# Designing a minibinder against an ImmA/IrrE metallo-endopeptidase

Our target is an ImmA/IrrE family metallo-endopeptidase from the Terrabacteria group, or possibly one domain of it.

Target sequence: MREASEIELIWAENLPDGVLGATNGKQIWLSSKQFQTERRCTLTHELVHIELGHDGCQPVAVEKQVCVEAARRLITIDQLRTWLPWALSMEELAECLWVDEDTLKARLENLTAEELQELSTVLSD

The site lies toward its C-terminus, where helices and loops present a mix of hydrophobic and polar groups. We approach it with the second and third helices of a 94-residue minibinder.

Starting design: MDLFELLMALKELMEDEEDEEDFEEILELIKEAMEEIREEVEEAEEEEEEGGSGSSFSRYLGEFSRAFADLLMIYIKAKEALRKLKKEKAKKKQ

The predicted pose of the binder on its target:
């Protein structure tokens, strides 16, 4: 496993269109054109790649798994339980959780059995 | 009614919603759907524990989690719509 303390973070204004972040295993480039919430999600995504030893393009299925793992790190079950009763929109829920909506969707579509039972109980009350 | 039939009914109801009673019905159906999710997950876990070696538990779990996400979106929309309707009624009675 790689140590996070050896990773260089580089803010970039000139990444290709549609590219929010990239890594080569030692450096992470983050687009400076994204809001702070998106930067947080992008950084976590690249860190997961590094922790899994990825050093290049990955298949779509692997990228999806990375997104799910990043979402699990960014959004805990306790945070969901706290904010679900109060949210007035999915956008507000994502803001309260300090994530983008894609990350929220990935989290909610990949709950464990225990998490499903706990959250279904919260919404039944 | 099974979980996915409830979800389809809820999606259709949200397209035709007009008043407080409609949204209250939607919220009650969502409670029923959430209870169904809990029952389905519990049943799937029991089948796996009882030697269900051919269990597709992780596939069903993904389907239940997607259904939960859809129900949550409907829940939030219906709850906000109901809140707005009650607020409008209170203003008209003043």
């Amino acid at each position: 496993m790689r140590e996070a303390s050896e990773i260089e973070l580089i803010w970039a204004e000139n990444l290709p269109d549609g590219v929010l972040g990239a890594t080569n295993g030692k450096q992470i480039w983050l687009s400076s054109k994204q809001f702070q919430t998106e930067r947080r999600c992008t950084l976590t995504h690249e860190l997961v790649h590094i922790e899994l030893g990825h050093d290049g393009c990955q298949p779509v299925a692997v990228e999806k798994q990375v997104c799910v793992e990043a979402a699990r790190r960014l959004i805990t079950i306790d945070q969901l339980r706290t904010w679900l009763p109060w949210a007035l929109s999915m956008e507000e829920l994502a803001e309260c959780l300090w994530v983008d909506e894609d990350t929220l969707k990935a989290r909610l579509e990949n709950l464990t059995a225990e998490e499903l039972q706990e959250l279904s109980t919260v919404l039944s009350d | 009614m099974d979980l996915f039939e409830l979800l389809m009914a809820l999606k259709e109801l949200m397209e035709d919603e007009e008043d407080e009673e409609d949204f209250e019905e939607i919220l009650e159906l969502i409670k029923e759907a959430m209870e169904e999710i809990r029952e389905e997950v519990e049943e799937a876990e029991e089948e796996e524990e009882e030697g269900g070696s051919g269990s597709s538990f992780s596939r069903y779990l993904g389907e239940f989690s997607r259904a939960f996400a859809d129900l949550l979106m409907i829940y939030i929309k219906a709850k906000e719509a109901l809140r707005k309707l009650k607020k409008e009624k209170a203003k008209k009675k003043q």

All the structures are computed, and each mutation's effect is inferred from predictions rather than measured. A script picks the mutations, and we compare each variant with the current lead, the best design so far. As we go, residues numbered 84 and above are the target's, and lower numbers are the binder's.

## Round 1

We begin with E35M, V41E, F57L and L61G. V41 and L61 both rest against A113 and L116, with V41 also reaching Q117 and L61 reaching T112. E35 only grazes S124, and F57 grazes A113.

The variant underperforms the start in silico, so we drop it. E41 keeps only A113, and G61 merely brushes E109 through L111. Uncovering the hydrophobic L116 is a plausible cost.

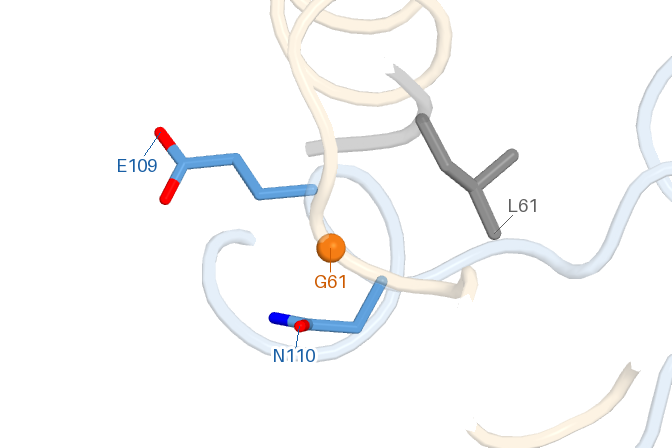
L61G near target E109 and N110, with the old binder overlaid on the new pose, the old side chain gray, the new residue orange and the target's residues blue. Throughout, dashed lines are the polar contacts of just the one model drawn; a bond that most other predictions lack is treated as absent in the text.

## Round 2

Next come E42Y and I76G. E42 skims Q117, while I76, on helix 3, lies against the target's loop from A87 to S89.

In silico, this pair underperforms. Y42 adds no real contact, and G76 hardly reaches L88. Glycine probably leaves the loop unsupported, and it also tends to destabilize helices.

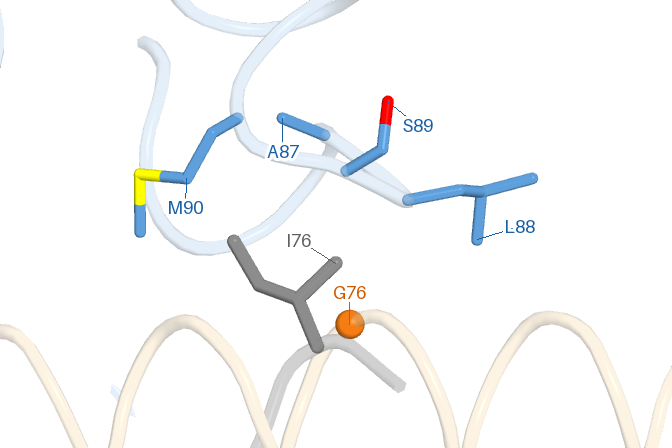
I76G beside target residues A87 to M90.

## Round 3

At the same positions, facing Q117 and the A87 loop, we try E42R and I76L.

This design outperforms the start in silico and becomes the current lead, with both mutations. L76 sits against L88, S89 and M90. Nearby, M73 gains M90, and K79 hydrogen-bonds to the A87 backbone. Since R42 still only skims Q117, leucine's fit is the likelier explanation, though it isn't tested alone.

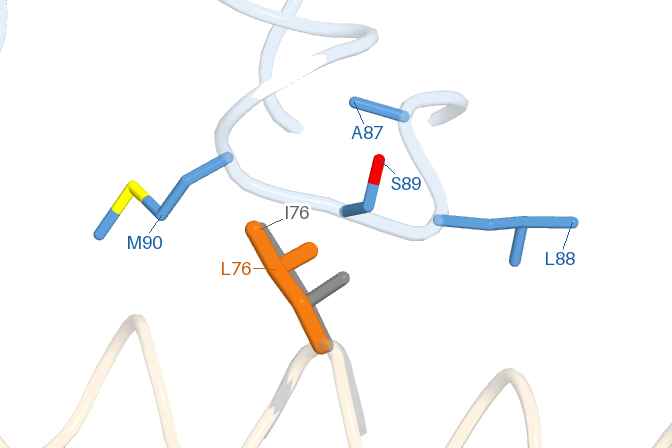
I76L with target A87, L88, S89 and M90.

## Round 4

Now take I37V, R38E, A69L and E80P. R38 makes hydrogen bonds along Q117, S120 and S124. I37 lightly touches L116 and S120, A69 meets L108, and E80 meets L88.

The set underperforms by a wide margin in silico. E38 bonds to T121 instead, V37 settles on L116, L69 adds E109, and S65 loses its bond to the L111 backbone. Leucine may crowd that region, and proline may distort helix 3.

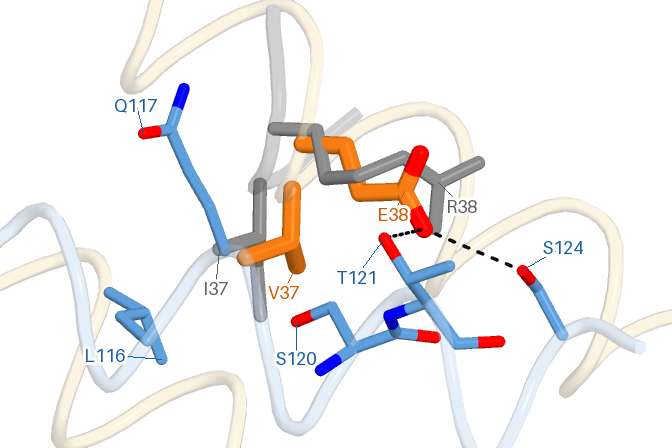
R38E and I37V facing target L116, Q117, S120, T121 and S124.

## Round 5

Here we make M34I and K79R. M34 covers S120 and L123, while K79 bonds to the P85 and A87 backbone and leans on L88.

We see a large underperformance in silico. Yet I34 keeps the same partners, and R79 adds a bond to L84 while leaving L88. Elsewhere, L72 loses M90 and L76 loses L88. These shifts don't clearly explain so big a drop.

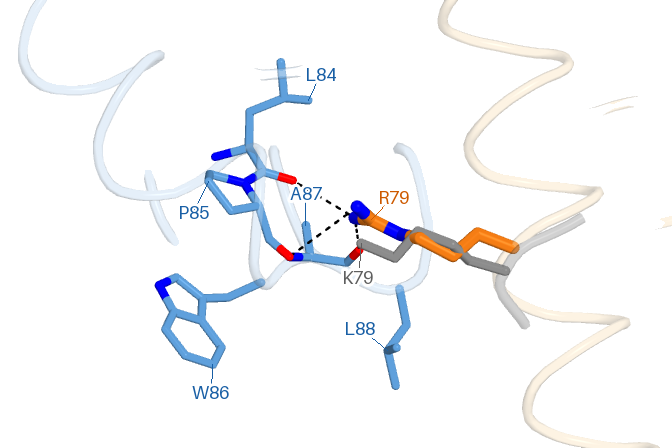
K79R alongside target residues L84 to L88.

## Round 6

Consider S65H with Y75L. S65, on helix 3, touches E109 and hydrogen-bonds to the L111 backbone. Y75 rests on L123.

The variant badly underperforms in silico, and no reliable pose emerges, so we can't read new contacts. Histidine may simply be too large for the space serine occupies.

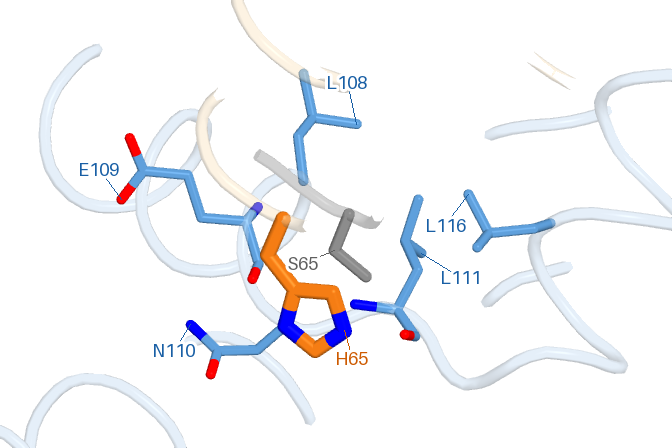
S65H near target L108 to L111 and L116.

## Round 7

What about E45L and S65A? E45 lies on A113, and S65 has its bond to the L111 backbone.

These heavily underperform the current lead in silico. L45 keeps A113, but A65 only brushes L111 and L116. Alanine is small, so crowding is unlikely here, and the missing hydroxyl becomes our main suspect.

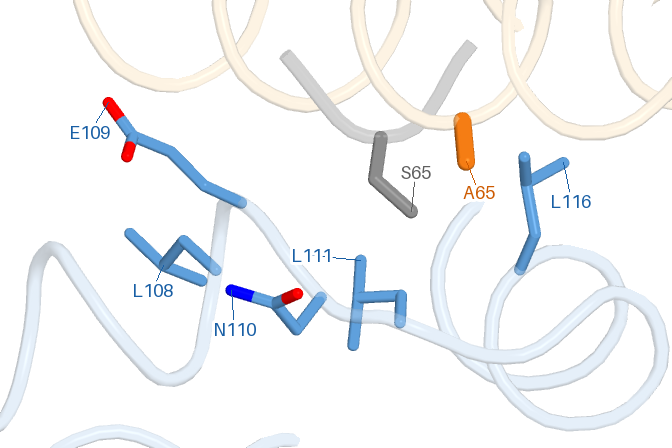
S65A by target L108 to L111 and L116.

## Round 8

We turn to R38A, L72I, M73V and E80D. R38 spans Q117 to S124, and L72 nestles among L84, M90 and L108. M73 touches M90, and E80 touches L88.

In silico it is roughly a tie, and we keep the current lead. A38 meets L116 and Q117, I72 loses M90, and V73 and D80 keep their partners. E35 picks up a bond to S124, perhaps compensating for the missing arginine.

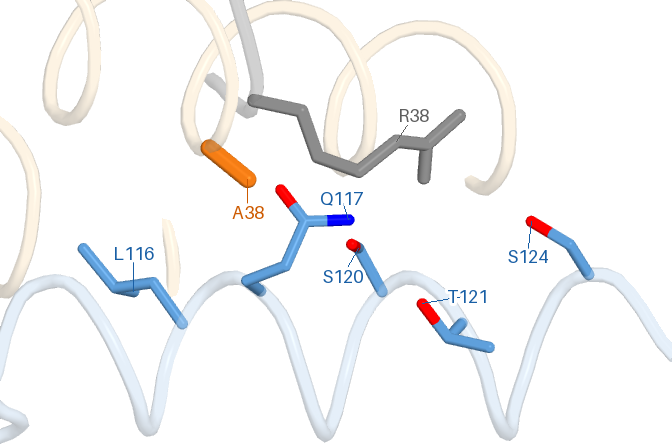
R38A opposite target L116, Q117, S120, T121 and S124.

## Round 9

Now two hydrophobic residues trade identities: L61F and F68L. L61 sits on T112 and A113, while F68 spreads across L111, L116, L119 and L123.

The swap underperforms sharply in silico. F61 gains L116, but L68 no longer reaches L119 or L123. That cluster of leucines probably needs the broad aromatic ring, although bulk at 61 could also contribute.

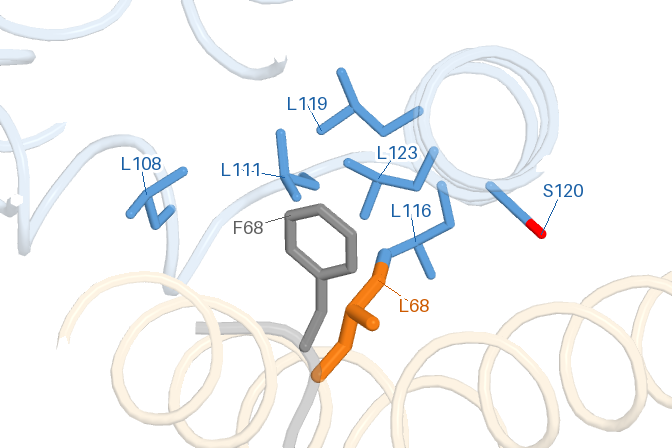
F68L among target L108, L111, L116, L119, S120 and L123.

## Round 10

Next we combine E35R, E45R, K79R and E80N. E35 has no stable partner, and E45 touches A113. K79 bonds to the P85 and A87 backbone, and E80 lies on L88.

The combination outperforms the current lead in silico and replaces it, so all four mutations go forward. R35 bonds to the S124 backbone, R45 to Q117, and R79 to the backbone of L84 and A87. N80 stays on L88.

Long hydrogen-bond donors seem to suit these edges, and shedding negative charge may help against an acidic target. K79R also appeared in round 5, so we can't credit it alone.

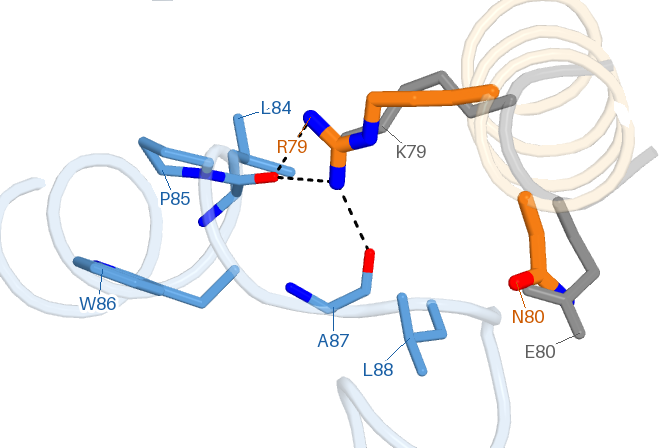
K79R and E80N beside target residues L84 to L88.

## Round 11

On this background we try G54P and S65I. G54 makes no lasting target contact, while S65 now bonds to the backbone from L108 through L111.

In silico, the pair falls far short, underperforming the current lead. P54 remains out of contact, and I65 just rests on L111. Isoleucine can't supply serine's hydrogen bonds, which probably matters, and R35 also loses its bond to S124.

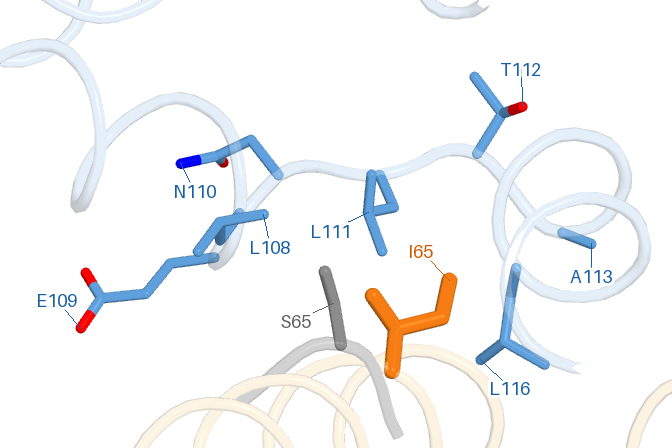
S65I near target L108 to A113 and L116.

## Round 12

R38A returns, this time with A78G. R38 bonds to T121 and S124, and A78 has no regular partner.

The result underperforms in silico. A38 meets L116 and Q117 without those bonds, and G78 stays off the target. Because R38A was tolerated in round 8, the cost may depend on its neighbors, or come from glycine loosening helix 3.

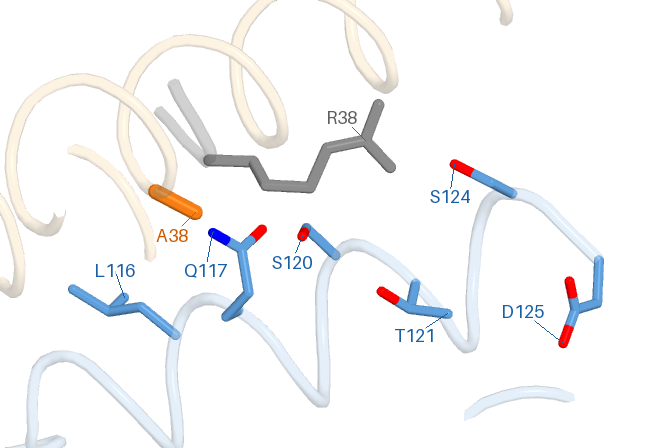
R38A with target L116, Q117, S120, T121, S124 and D125.

## Round 13

Our mutations here are K31R, V41N, Y75V and L76Q. K31 touches S124, and V41 covers A113, L116 and Q117. Y75 meets L123, while L76 meets S89 and M90.

This variant severely underperforms in silico, with no trustworthy pose. Putting polar amides into hydrophobic contacts at 41 and 76 is one plausible cause.

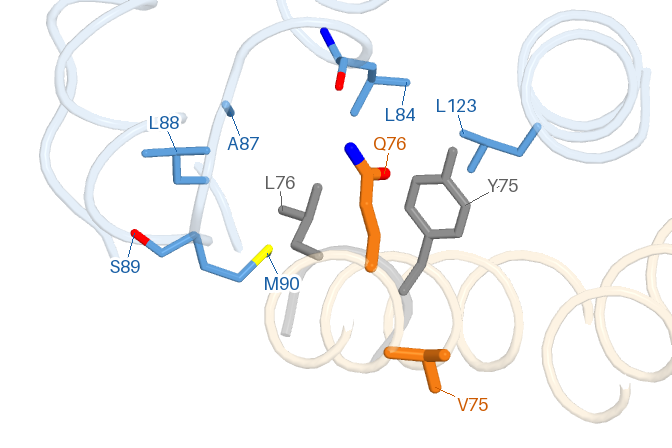
L76Q and Y75V, overlaid on the earlier design's pose, near target L84, A87 to M90 and L123.

## Round 14

Then we have K31Y, R35Q, S65M and L72N. K31 and R35 engage S124, S65 holds the L108 to L111 backbone, and L72 sits among L84, M90 and L108.

The underperformance in silico is large, and the binder's placement is uncertain. Methionine removes the hydroxyl at 65, and asparagine brings polarity to an oily patch. Either could be responsible.

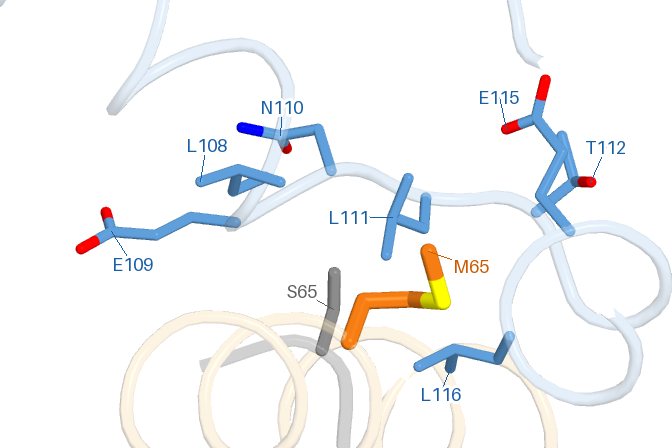
S65M, overlaid on the earlier design's pose, near target L108 to T112, E115 and L116.

## Round 15

Let's look at V41S, R45T, G62Y and S65T. V41 and R45 share A113 and Q117, G62 grazes E109, and S65 makes its backbone bonds.

Together they greatly underperform in silico. S41 barely reaches the target, and T45 and Y62 have no steady contact. T65 keeps a hydroxyl yet loses the bonds, perhaps because its extra methyl prevents a close approach. The weakened helix 2 contacts may count too.

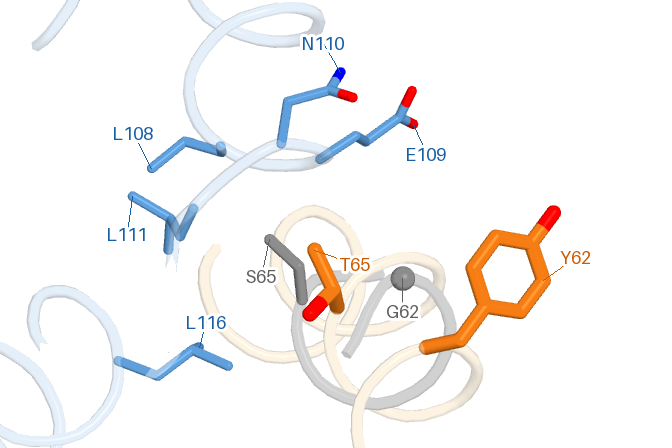
S65T and G62Y near target L108 to L111 and L116.

## Round 16

Now for M34F, R66Q, Y75A and N80R. M34 covers S120, L123 and S124. R66 touches E109, Y75 touches L123, and N80 touches L88.

The variant about matches the current lead in silico and isn't adopted. F34 and Q66 keep their partners, A75 loses contact, and R80 only skims the loop. S65 gives up its bonds to L108, E109 and N110. So those bonds and the tyrosine both look dispensable in this setting.

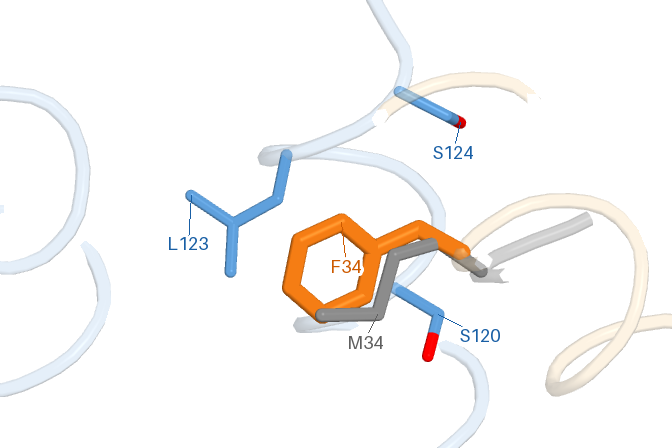
M34F against target S120, L123 and S124.

## Round 17

We pair E17I with S65I. E17 lies in a binder loop without steady target contact, and S65 bonds to the backbone around L111.

In silico, the design underperforms dramatically. I17 remains off the target, while I65 touches L111 and T112 with no hydrogen bonds. The resemblance to round 11 points toward the shared S65I.

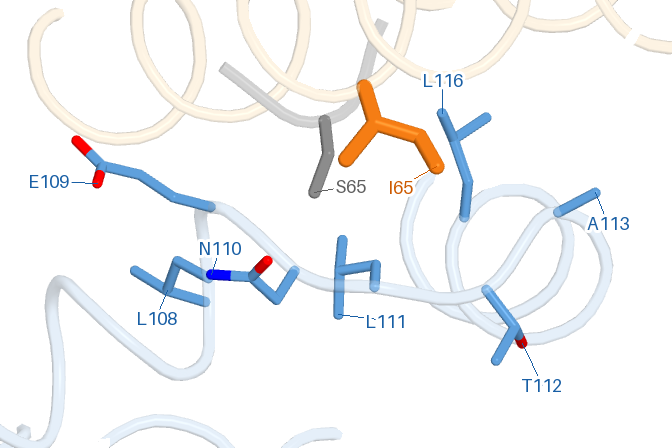
S65I alongside target L108 to A113 and L116.

## Round 18

Here S65I comes with F64W, L72V and N80V. S65 has its backbone bonds, and F64 grazes L116. L72 contacts L84, M90 and L108, and N80 contacts L88.

This underperforms in silico, though less steeply than the other S65I variants. W64 still only grazes L116, V72 keeps just L84, and V80 adds S89. Both I65 and I37 now rest on L116, which may partly offset the lost bonds.

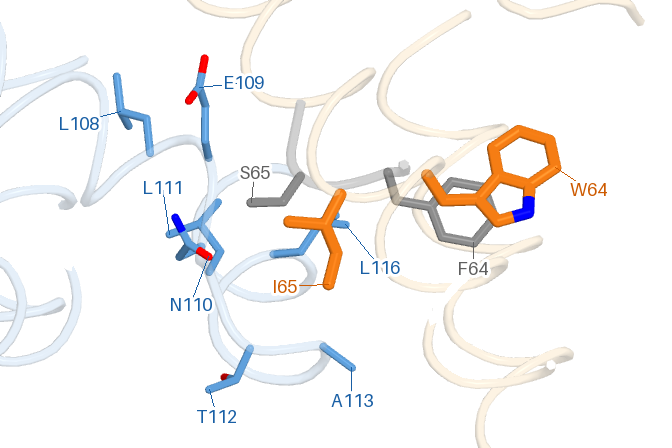
S65I and F64W near target L108 to A113 and L116.

## What this target wants

The best design comes from round 10 and carries E35R, E42R, E45R, I76L, K79R and E80N. It far outperforms the start in silico, with a confidently predicted interface, though real binding is untested.

Final design: MDLFELLMALKELMEDEEDEEDFEEILELIKEAMREIREEVREAREEEEEGGSGSSFSRYLGEFSRAFADLLMIYLKARNALRKLKKEKAKKKQ

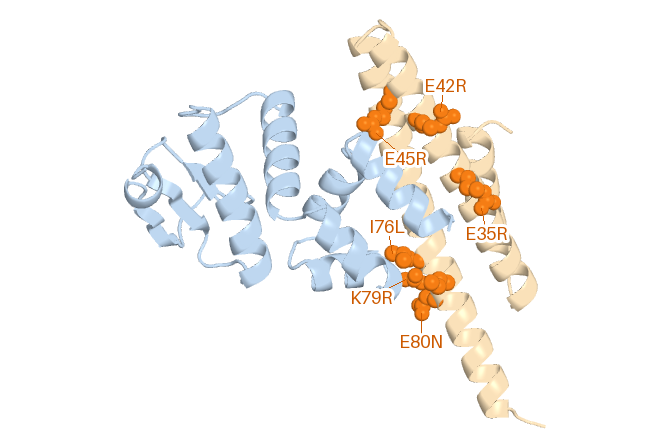
The final complex, with the target pale blue, the binder pale orange and the side chains that differ from the start as orange spheres.

Above all, the predictions favor serine at binder position 65, a small hydrogen-bond donor facing the target's backbone around L111. Every variant that replaces it underperforms, although each carries other mutations too.

Around it, they favor well-fitted hydrophobic side chains. F68 spans the target's leucines, V41 and L61 cover A113 and L116, L72 fills the patch at L84, M90 and L108, and L76 supports S89 and M90. At the edges, they favor arginines at 35, 38, 45 and 79, which reach S124, T121, Q117 and the backbone near A87.

There appears to be some freedom at 66, 73, 75 and 80, and room for phenylalanine at 34. The predictions argue against a smaller side chain at 68, polar residues at 41, 72 or 76, and new glycines or prolines in helix 3.